# Side-chain replacements in a nanobody against a Rhizobium meliloti regulator

The target is a helix-turn-helix transcriptional regulator from Rhizobium meliloti.

Target sequence: MRAFAQQGSTPKRGWLAAVFDRNLALAIEAMHAKAQIAWTVDELAKKAGMSRSAFAARFKVVVGQTPVAYLTEWRIHQAARLIERNADRLSVIARSIGYQSEAAFTKAFTKVMGIVPSEYRKRVSDTYGGSAAGVIAEMREAA

Starting nanobody, numbered sequentially: DVQLQASGGGSVQAGGSLRLSCVASQNNLEGYVFGWYRQVPGSQRERVALIGEDRTQYAGSVEGRFTISRDNAKNSIYLQMNNLKPEDSAVYYCRAFNFMSYWGQGTQVTVSS

Predicted structure:
């Protein structure tokens, strides 16, 4: 099995390895399609066609993190894209990706992105037209 | 955003061949995975083939008959479909993704017995 996950790597490195795993890809696709769902490990294992324990172990080995940690990173990257695209209130964005409170969203976003969502929005706005893509890539890799 | 245009569908008799093409709107697609999916009315979209920078994967039902390939200079992804069977009839979609996912328009493949 090919392992491209690096210690401290971003979700795109771990998801790359999982996308080519026939079983794990089904769980990844489910999380990507409906990030707002409160997925359990059991539900994701069923999507992958695996027992819960086999799924959790294999996901950790291949992806380099737990399914819950992966879902958190996916949600936050989705939120970052939404922040780039529109001026919706952060509470609205948080709910759309599965957070029940803006406080929980802010904590998760800051852990993943390294800065709070309002500062992220300000930086994207300040660099618009020049290098918004570069700012986003730099922030995502720092996570 | 990446915009994808799929083409090359058509009608063919069983045992025949078709080649699907998918052209991406932007250059520099390094790090993207590309795929072909298919959908029969009333069913969910099914993964047919994937291609990354150094590996491929196929659905068991098409392995040995279909070949996915990629031409980075032309921003194009191909699906060579040989020995086609009636059960291969579907709308085929190309997909590009690195973390975010982009889909092309469908192209119809019809295989008659």
């Amino acid at each position: 099995m090919r392992a491209f996950a690096q210690q401290g790597s971003t979700p795109k490195r771990g998801w790359l390895a999982a996308v080519f795993d026939r079983n794990l890809a089904l769980a990844i696709e489910a999380m990507h399609a409906k990030a707002q769902i409160a997925w359990t490990v059991d539900e994701l294992a069923k999507k992958a066609g695996m027992s819960r324990s086999a799924f959790a172990a294999r996901f950790k080995v291949v992806v380099g993190q737990t399914p819950v940690a992966y879902l958190t990173e996916w949600r936050i990257h989705q939120a970052a894209r939404l922040i780039e695209r529109n001026a919706d209130r952060l509470s609205v964005i948080a709910r759309s990706i599965g957070y029940q409170s803006e406080a929980a969203f802010t904590k998760a976003f800051t852990k993943v992105m390294g800065i709070v969502p309002s500062e992220y929005r300000k930086r994207v706005s300040d660099t618009y037209g020049g290098s918004a893509a570069g700012v986003i890539a730099e922030m995502r890799e720092a996570a | 955003d990446v915009q994808l245009q799929a083409s090359g569908g058509g009608s063919v008799q069983a045992g025949g061949s078709l080649r699907l093409s998918c052209v991406a709107s932007q250059n520099n697609l390094e790090g993207y995975v590309f795929g072909w999916y298919r959908q029969v009315p009333g069913s969910q979209r099914e993964r047919v083939a994937l291609i990354g920078e150094d590996r491929t994967q196929y659905a068991g039902s098409v392995e040995g008959r279909f070949t996915i390939s990629r031409d980075n200079a032309k921003n194009s992804i191909y699906l060579q479909m040989n020995n086609l069977k009636p059960e291969d009839s579907a709308v085929y979609y190309c997909r590009a993704f690195n973390f975010m996912s982009y889909w092309g328009q469908g192209t119809q493949v019809t295989v008659s017995s």

All structures here, and all gains, losses and ties in binding, are computed rather than measured.

## Trial 1

Predicted affinity for the variant with aspartate in place of the binder's Asn98 stays about the same. This CDR3 replacement adds a negative charge with little change in size. Neither version settles into a reliable position on the target, so there are no contacts to interpret. The starting design remains the incumbent, the best design so far.

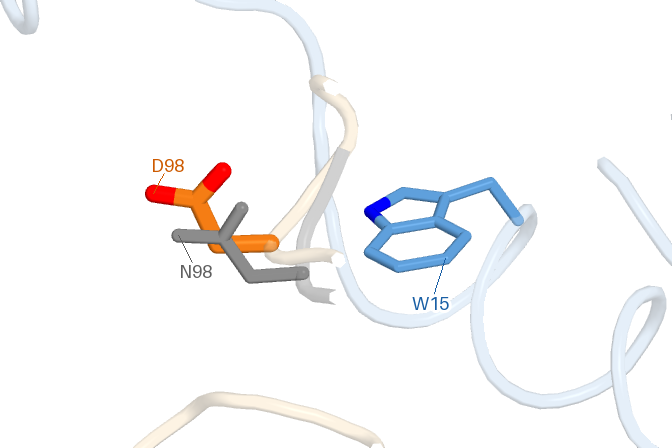
Aspartate in place of Asn98, with target Trp15; in the close-ups, the old side chain is gray, the new one orange and target residues blue. In every panel, a dashed line is a polar contact in that particular model; only those that persist from model to model count as bonds in the text.

## Trial 2

The variant with aspartate in place of Gly52, in CDR2, is predicted to be affinity-lowering and is dropped. Glycine allows tight spaces and backbone angles that aspartate may not, but with both complexes uncertain, the cause is unknown.

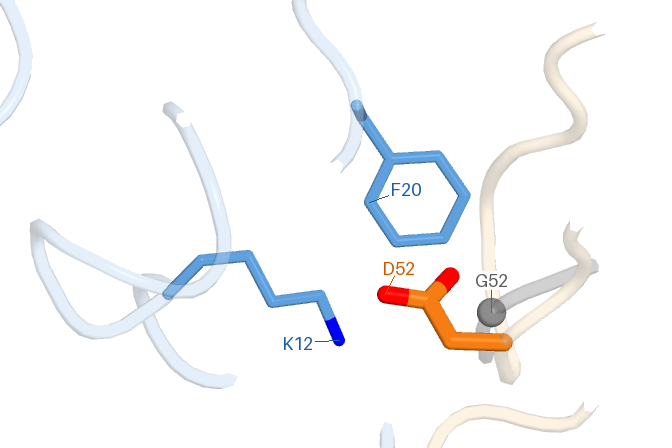
Aspartate in place of Gly52, with target Lys12 and Phe20.

## Trial 3

Versus the incumbent, glycine in place of Phe99 is expected to bind about equally well. CDR3 loses a whole aromatic ring, yet the binding position is unresolved before and after, so the tie says little about that ring. The incumbent stays.

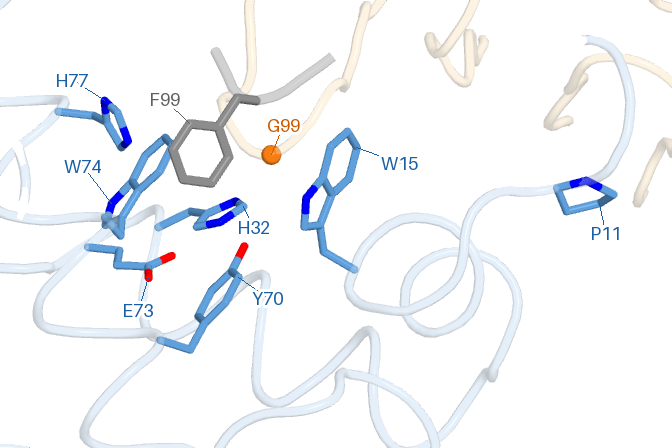
Glycine in place of Phe99, with target residues including Trp15, His32, Trp74 and His77.

## Trial 4

According to the prediction, isoleucine in place of Asn98 together with tyrosine in place of Phe99 makes the binder worse at holding the target. One adds a branched hydrocarbon and the other a hydroxyl. No dependable contacts emerge to explain the loss, and the pair is discarded.

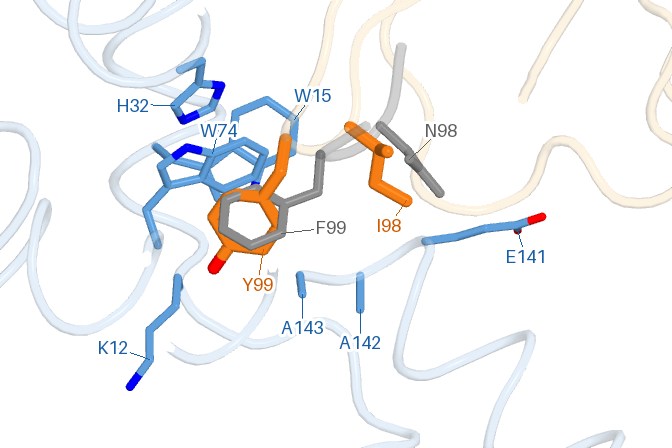
Isoleucine in place of Asn98 and tyrosine in place of Phe99, with target residues including Lys12, Trp15, His32 and Trp74.

## Trial 5

With phenylalanine in place of Asn98 and valine in place of Phe99, the computed affinity is lower. Docking remains uncertain, and the incumbent stays. Both this pair and the previous one make position 98 hydrophobic, which may be unfavorable, but both also alter position 99.

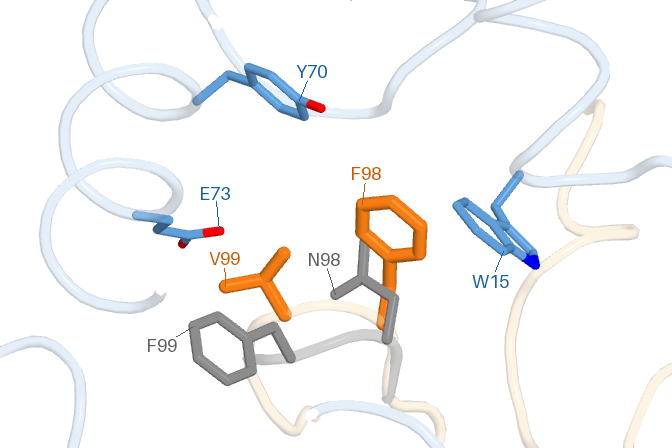
Phenylalanine in place of Asn98 and valine in place of Phe99, with target Trp15, Tyr70 and Glu73, the old binder laid onto the new pose.

## Trial 6

For glutamine in place of Asp54, the expected effect on affinity is detrimental. This CDR2 side chain grows longer and loses its charge. Neither model offers trustworthy contacts to account for the result, and Asp54 is retained.

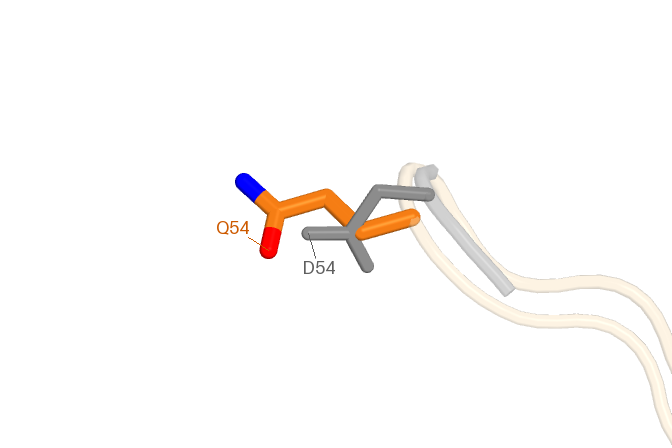
Glutamine in place of Asp54, the old binder laid onto the new pose, with no target residue close enough to draw.

## Trial 7

With aspartate in place of Gly31 and phenylalanine in place of Met100, predicted affinity goes up. The binder now takes a defined position on the target. Its Phe100, in CDR3, rests against the target's helical residues Trp74 and Arg81, while Asp31, in CDR1, makes no consistent contact.

A flat ring suits both a tryptophan and the long arm and charged plane of an arginine. That makes Phe100 a plausible contributor, though the two replacements are not tested separately. Both enter the new incumbent.

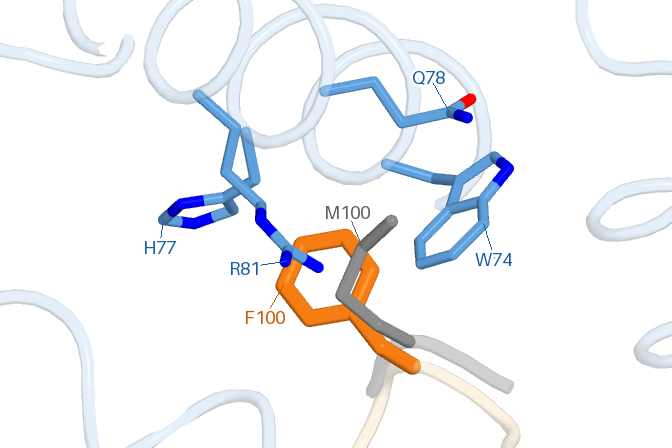
Phenylalanine in place of Met100, with target Trp74, His77, Gln78 and Arg81.

## Trial 8

The variant with methionine in place of Phe97 and aspartate in place of Asn98 is computed to be affinity-enhancing. In CDR3, Phe97 lies against the target's Trp15 and Val19, whereas Met97 keeps only Trp15. Asp98, like the asparagine before it, just grazes target Lys12 and Trp15.

Flexible methionine may fit the tryptophan more comfortably, and a negative charge may suit the nearby lysine, although no salt bridge appears. The contacts do not settle which matters, and Asp98 alone was neutral in the starting design. Both replacements are carried forward.

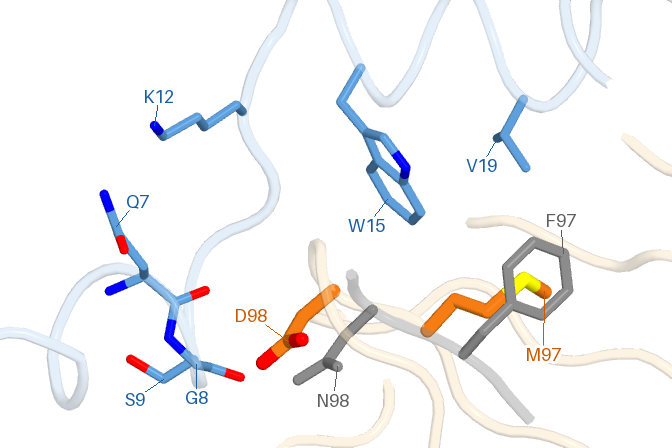
Methionine in place of Phe97 and aspartate in place of Asn98, with target residues including Lys12, Trp15 and Val19.

## Trial 9

Phenylalanine in place of Tyr32 is predicted to bind about as well as the incumbent. Neither ring at this CDR1 position has a lasting contact with the target, which suggests that the hydroxyl does little for binding. Tyr32 stays.

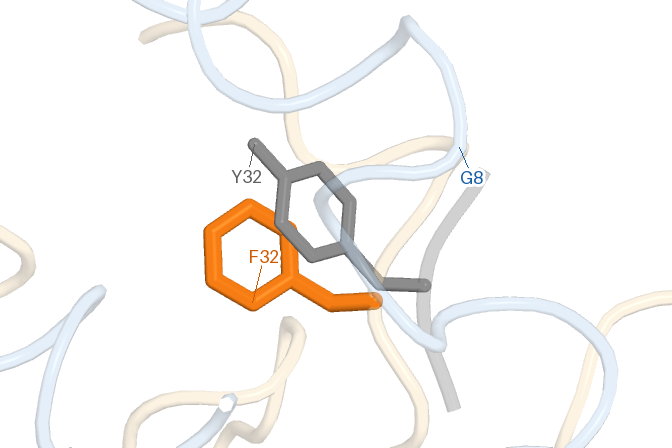
Phenylalanine in place of Tyr32, with target Gly8.

## Trial 10

According to the prediction, asparagine in place of Ile51 leaves the binder about as good at holding the target. Either residue at this CDR2 position only brushes target Phe20, perhaps too lightly for polarity to matter. The binder's Glu53 picks up a contact with target Leu16, without evident benefit. The incumbent is unchanged.

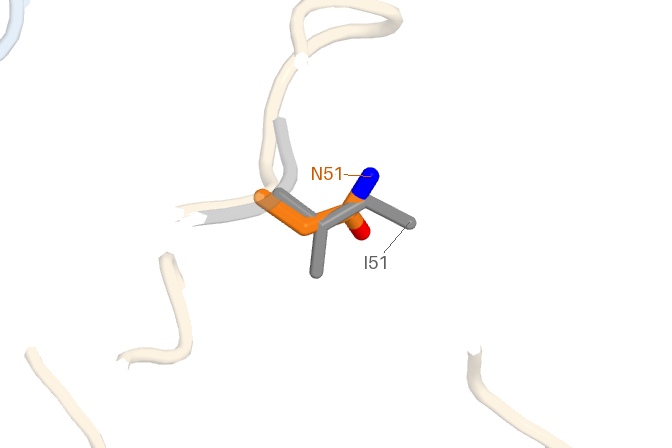
Asparagine in place of Ile51, with no target residue close enough to draw.

## Trial 11

With glutamine in place of Tyr58, the modelled affinity is much the same. This CDR2 residue hydrogen-bonds through its backbone to Arg22, in a target loop, and glutamine preserves the bond. A main-chain interaction can survive a very different side chain, which probably explains the tie. Tyr58 is kept.

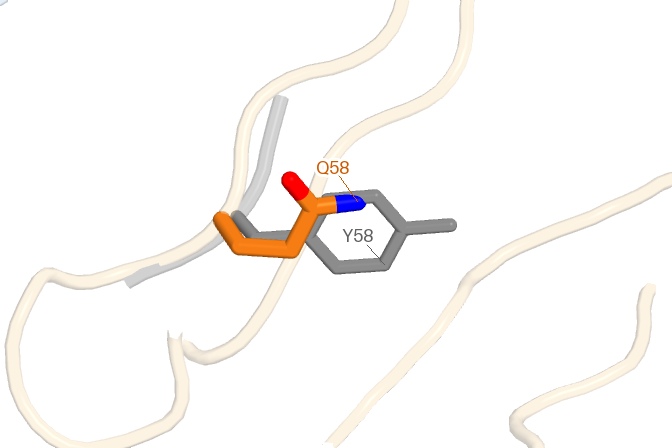
Glutamine in place of Tyr58, with no target residue close enough to draw.

## Trial 12

For glycine in place of Phe99, now made in the current incumbent, the predicted effect on affinity is beneficial. Phe99 sits among the target's Trp15, His32, Tyr70, Trp74 and His77. Without the ring, the binder shifts, the Gly99 backbone hydrogen-bonds to His32, and Val33 in CDR1 comes against Trp15.

The ring may have been propping the binder away from a better fit, despite all it touched. The same replacement was neutral in Trial 3, so its value appears to depend on the intervening changes. Gly99 joins the incumbent.

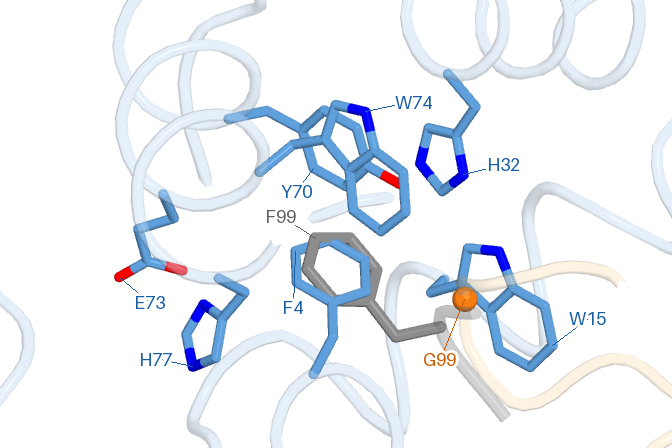
Glycine in place of Phe99, with target residues including Trp15, His32, Tyr70, Trp74 and His77.

## Trial 13

Predicted affinity for the variant with glutamate in place of Phe100 goes down sharply. In the incumbent, the ring covers target Trp74, His77, Gln78 and Arg81. Glutamate lies along Arg81 and forms a salt bridge with it, but loses the other partners. The charge pair apparently cannot repay the loss of broad ring contact, and Phe100 stays.

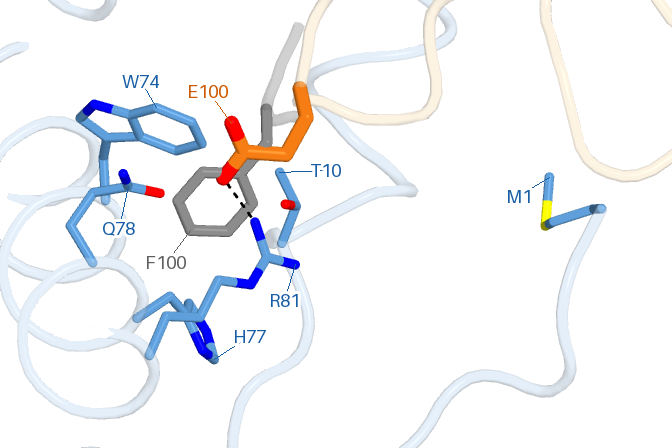
Glutamate in place of Phe100, with target residues including Trp74, His77, Gln78 and Arg81.

## Trial 14

The variant with phenylalanine in place of Val33 and valine in place of Phe100 is predicted to be strongly affinity-lowering. The incumbent's Val33 nestles against target Trp15 and Phe20, and its Phe100 spans the patch around Trp74. The variant can no longer be placed reliably. A ring may crowd the first site, and valine may underfill the second, but their shares cannot be separated. Neither is kept.

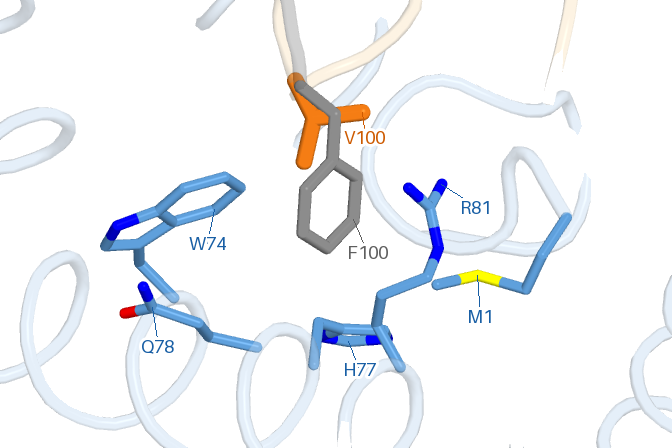
Valine in place of Phe100, with target residues including Trp74, His77, Gln78 and Arg81, the variant laid onto the earlier design's pose.

## Trial 15

Versus the incumbent, leucine in place of Phe100 is expected to bind worse. Leucine keeps target Trp74 and Arg81 and reaches Ala3, while the binder's Asp98 gains a hydrogen bond to the Ala3 backbone. However, contact with His77 and Gln78 is lost.

The decline is milder than with glutamate, suggesting that hydrophobic bulk does part of the job and a broad, flat ring does it more fully. Phe100 is retained.

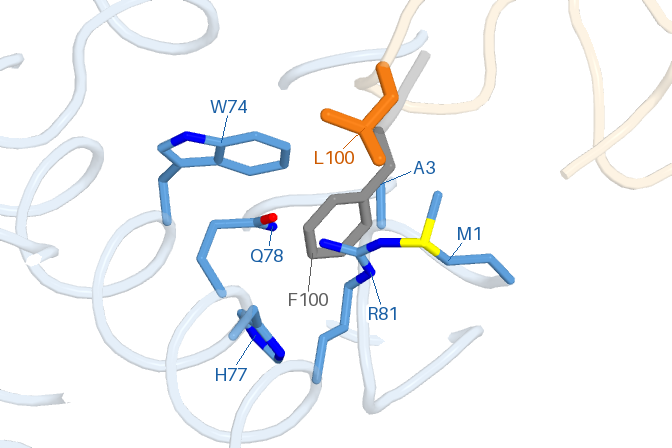
Leucine in place of Phe100, with target residues including Ala3, Trp74, His77, Gln78 and Arg81.

## Trial 16

According to the prediction, alanine in place of Tyr58 together with aspartate in place of Gly99 makes the binder much worse at holding the target. In the incumbent, these positions bond through their backbones to target Arg22 and His32, respectively. The variant has no dependable binding position and is dropped.

Position 58 tolerated glutamine and position 99 benefited from losing its side chain, so crowding by Asp99 is a reasonable suspicion. Alanine is not tested alone, however, and may contribute.

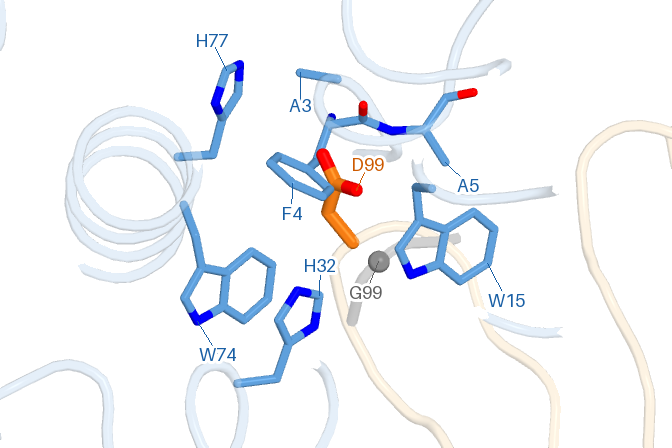
Aspartate in place of Gly99, with target residues including Trp15, His32, Trp74 and His77, the variant laid onto the earlier design's pose.

## Trial 17

With tyrosine in place of Arg95, the computed affinity is far lower. Arg95, at the start of CDR3, forms a salt bridge with Glu29 on a target helix, whereas tyrosine finds no stable partner. The binder's Tyr37 gains a hydrogen bond to Glu29 and its Leu50 meets target Val19, but these evidently do not compensate. The long, positive side chain seems important here, and Arg95 stays.

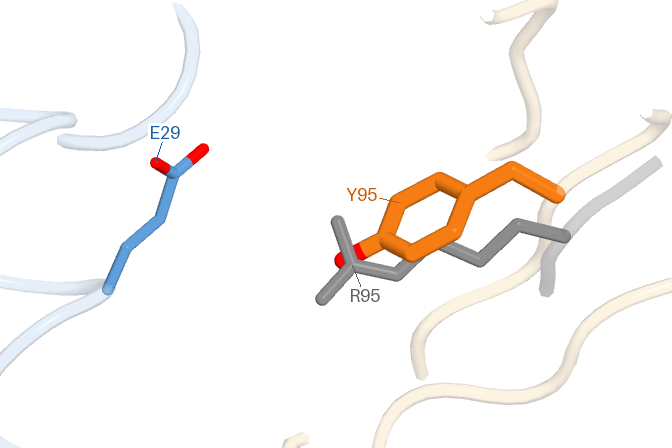
Tyrosine in place of Arg95, with target Glu29.

## Trial 18

For asparagine in place of Tyr32 combined with leucine in place of Met97, the expected effect on affinity is strongly detrimental. In the incumbent, Met97 leans on target Trp15 and Tyr32 has no regular target contact. The variant's placement becomes uncertain. Branched leucine may fit Trp15 poorly, or the ring at position 32 may support the binder's own loops; this pair cannot distinguish the two. The incumbent stands.

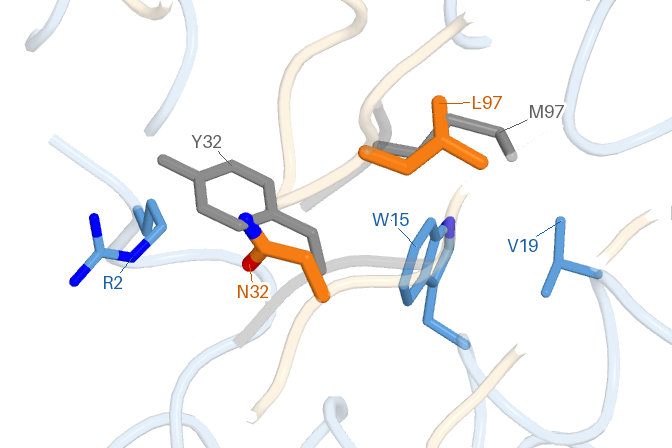
Asparagine in place of Tyr32 and leucine in place of Met97, with target Arg2, Trp15 and Val19, the variant laid onto the earlier design's pose.

## What the predictions favor for this target

The best design overall comes from Trial 12 and carries Asp31, Met97, Asp98, Gly99 and Phe100. It is predicted to bind far better than the starting nanobody, with moderate confidence in its interface.

Final sequence: DVQLQASGGGSVQAGGSLRLSCVASQNNLEDYVFGWYRQVPGSQRERVALIGEDRTQYAGSVEGRFTISRDNAKNSIYLQMNNLKPEDSAVYYCRAMDGFSYWGQGTQVTVSS

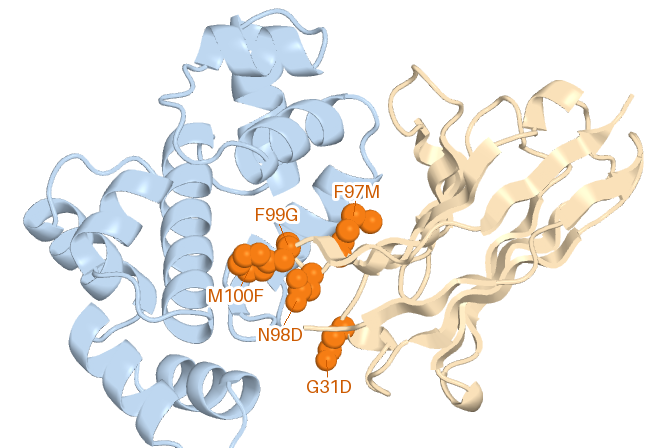
The whole final complex, with the target pale blue, the binder pale orange and side chains that differ from the start as orange spheres.

The predictions favor a largely helical site on the target, and single replacements give the clearest evidence for three binder positions. Position 100 prefers phenylalanine, spread across target Trp74, His77, Gln78 and Arg81. Position 95 prefers arginine, paired with target Glu29. Once the surrounding changes are present, position 99 prefers glycine, whose backbone reaches target His32.

Other contacts in the final model are less directly tested. The binder's Met97 and Val33 offer modest hydrophobic side chains to target Trp15, while Val33, Leu50, Arg55 and Gln57 gather around target Phe20. The backbones of binder Asp98 and Tyr58 bond to target Ala5 and Arg22. Framework Arg47 adds a salt bridge to target Glu29, and the binder's Asp1 and Tyr102 engage target Arg81.

The predictions argue against trading the ring at 100 for an acid or a smaller aliphatic group, removing the positive charge at 95, or restoring bulk at 99. The conservative replacement at 32 and those at 51 and 58 offer no expected gain. Above all, they favor a ring at 100, a positive charge facing Glu29 and room for the CDR3 backbone to approach the target.